The target is a nitroreductase family deazaflavin-dependent oxidoreductase from Gammaproteobacteria.

Target sequence: MRLPESFIRLMNPIIYLVLATPLRFFFVRTLLALRVLGRATGRSITTPLRFEKSGDAVRCFTSVDTFWWRNVKAAKEVQLLIRGQWYRASAQVTSDDPDVLRPALEHMLRIYPQDAAYQNIRMIAGKPHPDDLQAAARRAVLVDFTLLSA

Starting antibody Fv, numbered sequentially along each chain: VH: EVQLVESGGDLVKPGGSLKLSCAASGFTFKSYLMSWVRQTPDKRLEWVATIFEEPRVTYYPDTVKGRFTISRDNAKNTLYLQMSSLKSEDTAMYYCTRVLFFYDSGYLNFDYWGQGTSVTVSS VL: NIMMTQSPSSLAVSAGEKVTMNCKSSQSLRAPYSNKYSLAWYQQKPGQSPKLLIYWASTRYSGVPDRFTGSGSGTDFTLTISSVQTEDLAVYYCHQGTLTLPTTFGGGTKLEIK

All structures and binding effects here are computed, and only experiments could confirm them.

## Variant 1: VH 59 and 103

With Y to M at position 59 and Y to E at position 103, both in VH, predicted binding drops sharply. Y59, in CDR-H2, only grazes target R24, whereas Y103, in CDR-H3, lies against target L31, L49, R50 and Y118. The variant cannot be docked reliably. Putting a charge in place of a ring at this largely nonpolar patch is the likelier cause, though the edits are not tested separately. The starting design stays.

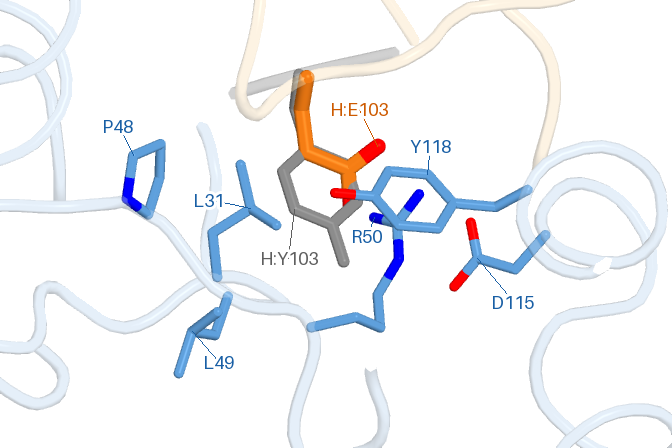
VH Y to E at position 103, overlaid on the earlier pose near target L31, L49, R50 and Y118, with the old side chain gray, the new one orange and target residues blue. In every panel, a dashed line is a polar contact in that particular model; some don't hold up in repeat predictions, and the text doesn't count them.

## Variant 2: VH 103 and 104

Relative to the starting design, Y to F at position 103 and D to A at position 104 in VH are predicted to bind far worse. F keeps the ring but lacks the hydroxyl, while A removes most of a side chain from a residue that contacts and hydrogen-bonds to target Y118. No dependable pose emerges. Either loss could be responsible, and both edits are dropped.

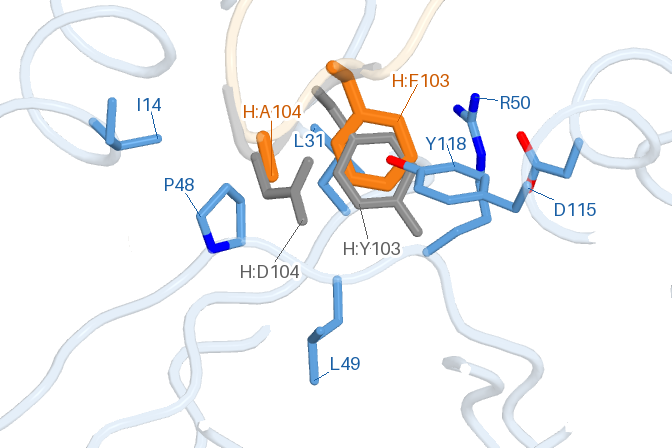
VH Y to F at position 103 and D to A at position 104, with target L31, P48, L49, R50 and Y118.

## Variant 3: VH 31 and 56

Changing VH S to V at position 31 and R to N at position 56 seems to do little in the model. In CDR-H1, V31 keeps the backbone hydrogen bond to target Q114 and adds packing against P113 and Q114. In CDR-H2, N56 gives up target F27 and only brushes R24. The pose moves, and VH E54 also leaves F27. Gains and losses may cancel, and neither edit is kept.

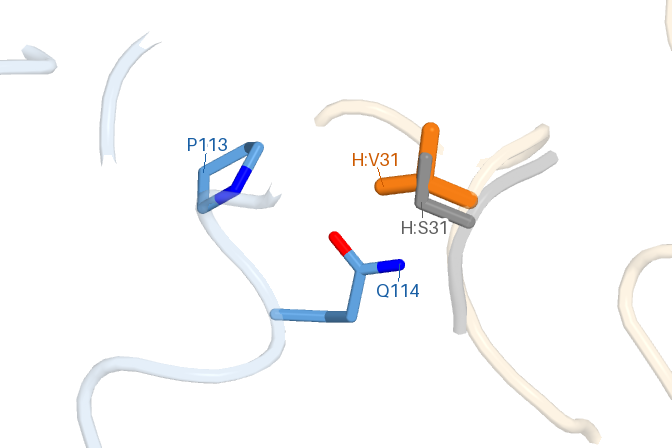
VH S to V at position 31, with target P113 and Q114.

## Variant 4: VH 56 and VL 100

Modelling R to W at VH position 56 and T to V at VL position 100 suggests roughly unchanged binding. Despite its size, W56 makes less contact with target F27 than R did, although VH F52 and E54 now meet target V28. VL position 100, in CDR-L3, has no lasting contact as T or V, so the extra hydrophobicity appears to go unused. The starting design stands.

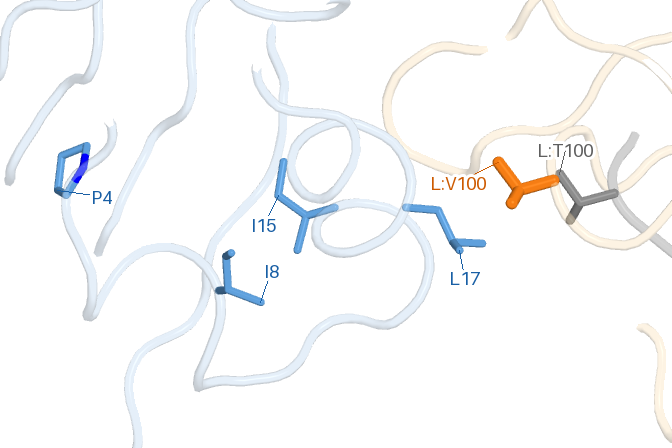
VL T to V at position 100, with target P4, I8, I15 and L17.

## Variant 5: VH 54 and VL 101

The variant with E to Q at VH position 54 and L to Y at VL position 101 is predicted to be about affinity-neutral. Uncharged Q54 trades packing on target F27 for glancing contact with F27, V28 and R29. VL Y101 loses the hold that L had on target I8, while VH Y103 picks up target D115. The weakened contacts are probably peripheral. Neither edit is carried forward.

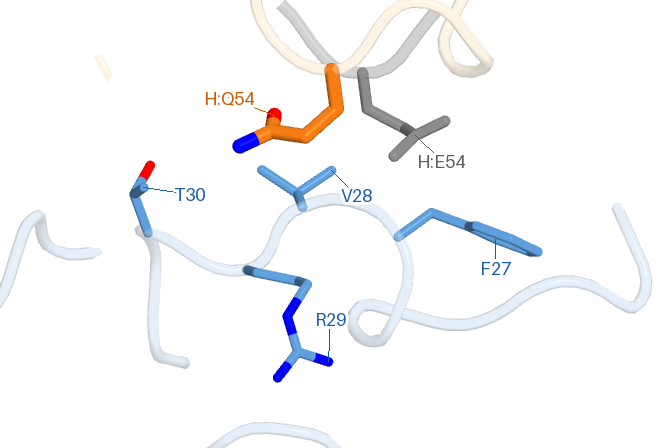
VH E to Q at position 54, with target F27, V28, R29 and T30.

## Variant 6: VH 56 and VL 102

For R to K at VH position 56 and P to I at VL position 102, the computed effect on binding is negligible. K56 keeps the positive charge but loses target F27 in an altered pose. VL position 102, in CDR-L3, has no persistent contact either way. With N, W and K all tolerated at VH 56, its packing on F27 looks dispensable. The starting design remains in place.

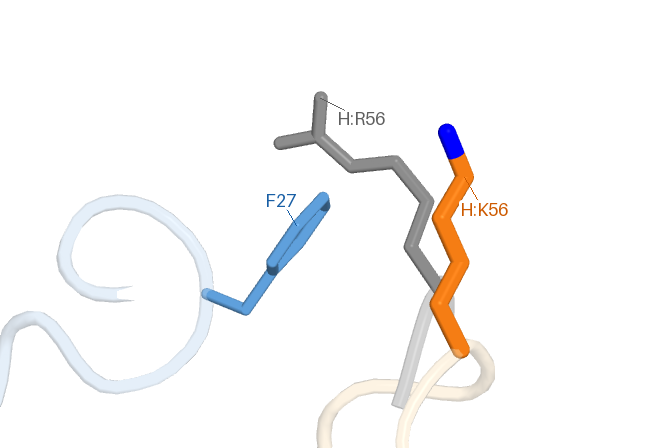
VH R to K at position 56, with target F27.

## Variant 7: VL 32 and 34

Given P to L at position 32 and S to G at position 34 in VL, predicted binding stays about level. Both lie in CDR-L1. P32 rests against target N12, whereas L32 only skims I14, and G34 loses a faint contact with target F67. Removing proline and adding glycine may loosen the loop, and the pose does move, but neither residue finds a firm partner. The edits are set aside.

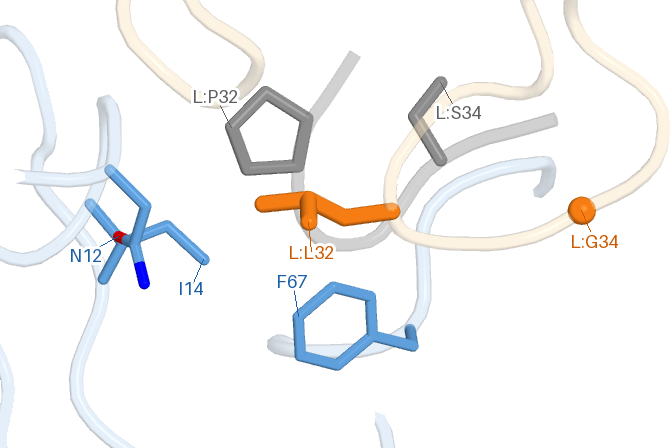
VL P to L at position 32 and S to G at position 34, with target N12, I14 and F67.

## Variant 8: VH 104 and VL 33

Compared with the starting design, D to L at VH position 104 and Y to M at VL position 33 are expected to bind much worse. The model finds no trustworthy pose. The side chain of L cannot hydrogen-bond to target Y118 as D can, while VL Y33 has only marginal contact with target F67 to lose. Together with variant 2, this points toward D104, though neither variant isolates it. Both edits are discarded.

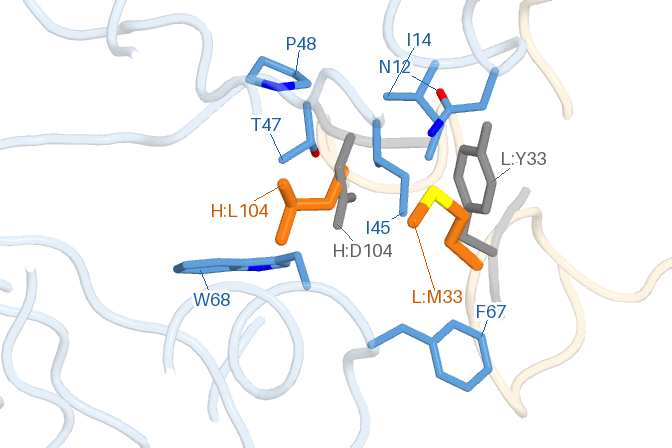
VH D to L at position 104 and VL Y to M at position 33, with target I45, T47, P48, F67 and W68.

## Variant 9: VH 100

The change of L to I at VH position 100 seems to leave modelled binding much as it is. Both residues pack from CDR-H3 against A117 in a target helix. That small nonpolar surface apparently accepts either branching pattern. L100 is retained.

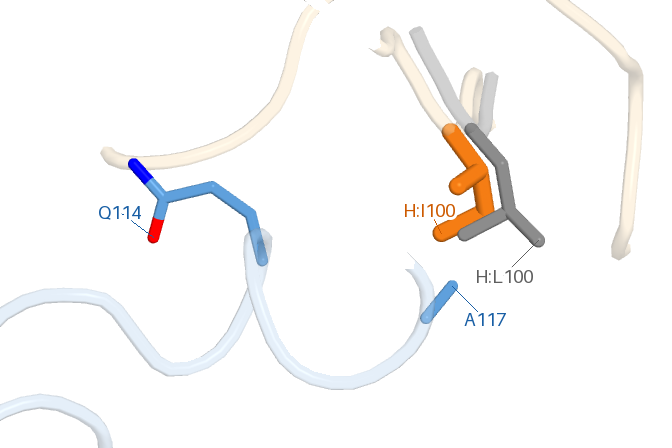
VH L to I at position 100, with target Q114 and A117.

## Variant 10: VL 32 and 100

Modelling P to Y at position 32 and T to A at position 100 in VL suggests better binding. Y32 keeps the contact with target N12 and extends to R9, and A100 comes into light contact with target P13 as the pose adjusts. A broad ring may cover more surface than P or L, and a small residue may permit a closer approach than T or V. The credit cannot be divided, and the pair forms the best design so far.

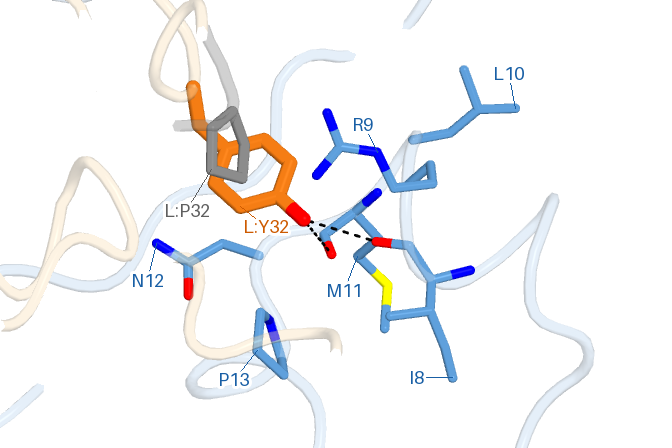
VL P to Y at position 32, with target R9, N12 and P13.

## Variant 11: VH 101

On this new background, F to I at VH position 101 is predicted to enhance affinity. F101, in CDR-H3, sits against target I14, which I101 only grazes, and VH Y103 loses its packing on target L49 and Y118. These contacts do not explain the gain. This single edit joins the best design so far.

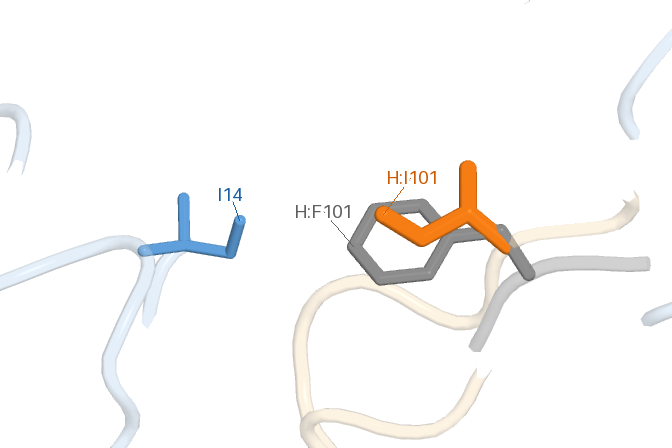
VH F to I at position 101, with target I14.

## Variant 12: VH 32 and 101

For Y to R at position 32 and I to R at position 101 in VH, the computed effect is strongly unfavorable. Y32, in CDR-H1, leans on target Q114, and I101 lies beside nonpolar target I14. With the two arginines, no reliable pose is found. Long, charged side chains may be hard to accommodate here, though either could be at fault. Neither is kept.

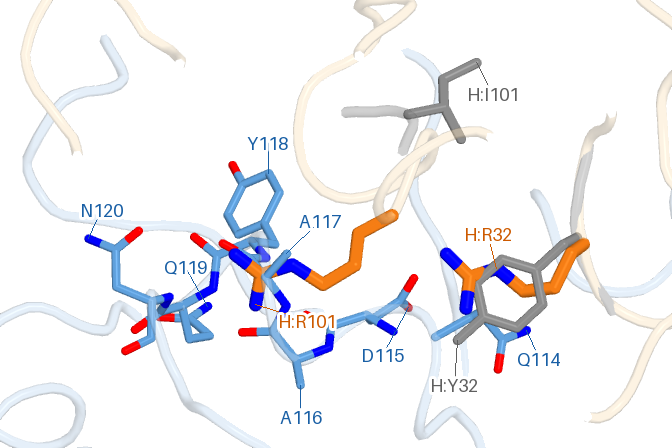
VH Y to R at position 32 and I to R at position 101, overlaid on the earlier pose near target Q114, A117 and Y118.

## Variant 13: VH 31 and 102

With S to G at position 31 and F to I at position 102 in VH, predicted binding drops. G31 makes a backbone hydrogen bond to target Q114, which S31 now only brushes, and VH Y59 gains target L17. However, F102 in CDR-H3 spans target A117 and Y118, while I102 reaches only Y118. Losing the ring is a plausible cause, although glycine's flexibility could contribute. The best design so far is unchanged.

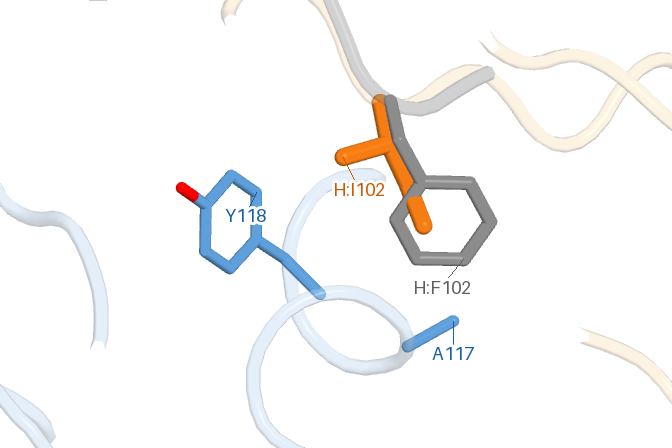
VH F to I at position 102, with target A117 and Y118.

## Variant 14: VL 30 and 36

Relative to the best design so far, R to Y at position 30 and K to R at position 36 in VL are predicted to bind better. Within CDR-L1, position 30 touches target F67 only lightly as either residue. R36 preserves the salt bridge to target D65, though not the packing that K had there.

The pose moves: VL Y32 leaves target N12 and packs on F67, and VL Y33 gains a hydrogen bond to target T41 and a backbone one to W68. Backbone hydrogen bonds from VH D104 to target T47 and from VL N35 to target D65 are lost. The benefit may come from reseating the loop, and both edits are kept.

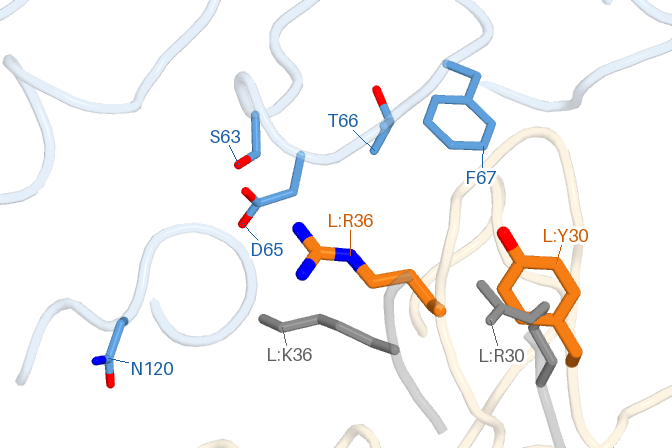
VL K to R at position 36 and R to Y at position 30, with target D65, T66 and F67.

## What the target wants

Variant 14 is the best overall, with a confidently modelled interface and far better predicted binding than the start. It combines the edits of variants 10, 11 and 14.

Final sequence: VH: EVQLVESGGDLVKPGGSLKLSCAASGFTFKSYLMSWVRQTPDKRLEWVATIFEEPRVTYYPDTVKGRFTISRDNAKNTLYLQMSSLKSEDTAMYYCTRVLIFYDSGYLNFDYWGQGTSVTVSS VL: NIMMTQSPSSLAVSAGEKVTMNCKSSQSLYAYYSNRYSLAWYQQKPGQSPKLLIYWASTRYSGVPDRFTGSGSGTDFTLTISSVQTEDLAVYYCHQGTLALPTTFGGGTKLEIK

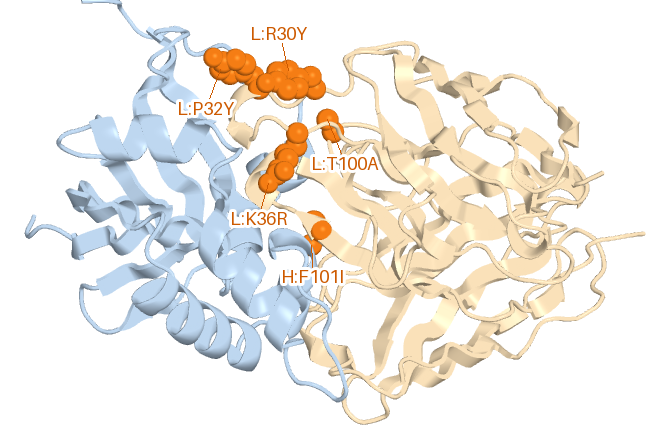
The final complex, with the target pale blue, the binder pale orange and side chains that differ from the start as orange spheres.

The predictions favor a nonpolar and aromatic cover for target A117 and Y118, supplied by L or I at VH 100, F at VH 102, and VL Y55 and W56. They favor keeping VH Y103 against target L31 and P48, and VH D104 as a hydrogen-bond partner for target W68 and Y118. At VH 101, I is preferred to F.

In CDR-L1, the favored arrangement has tyrosines at VL 32 and 33 around target F67 and W68, with a positive charge at VL 36 facing target D65. Elsewhere, VH E53 pairs with target R50, VH S31 and Y32 meet target Q114, and the small VL A100 fits against target P13.

VH 54 and 56 appear tolerant, with little to gain from the edits tried. The predictions argue against replacing VH F102, Y103 or D104, or placing arginines at VH 32 and 101, although each of these warnings rests on paired edits.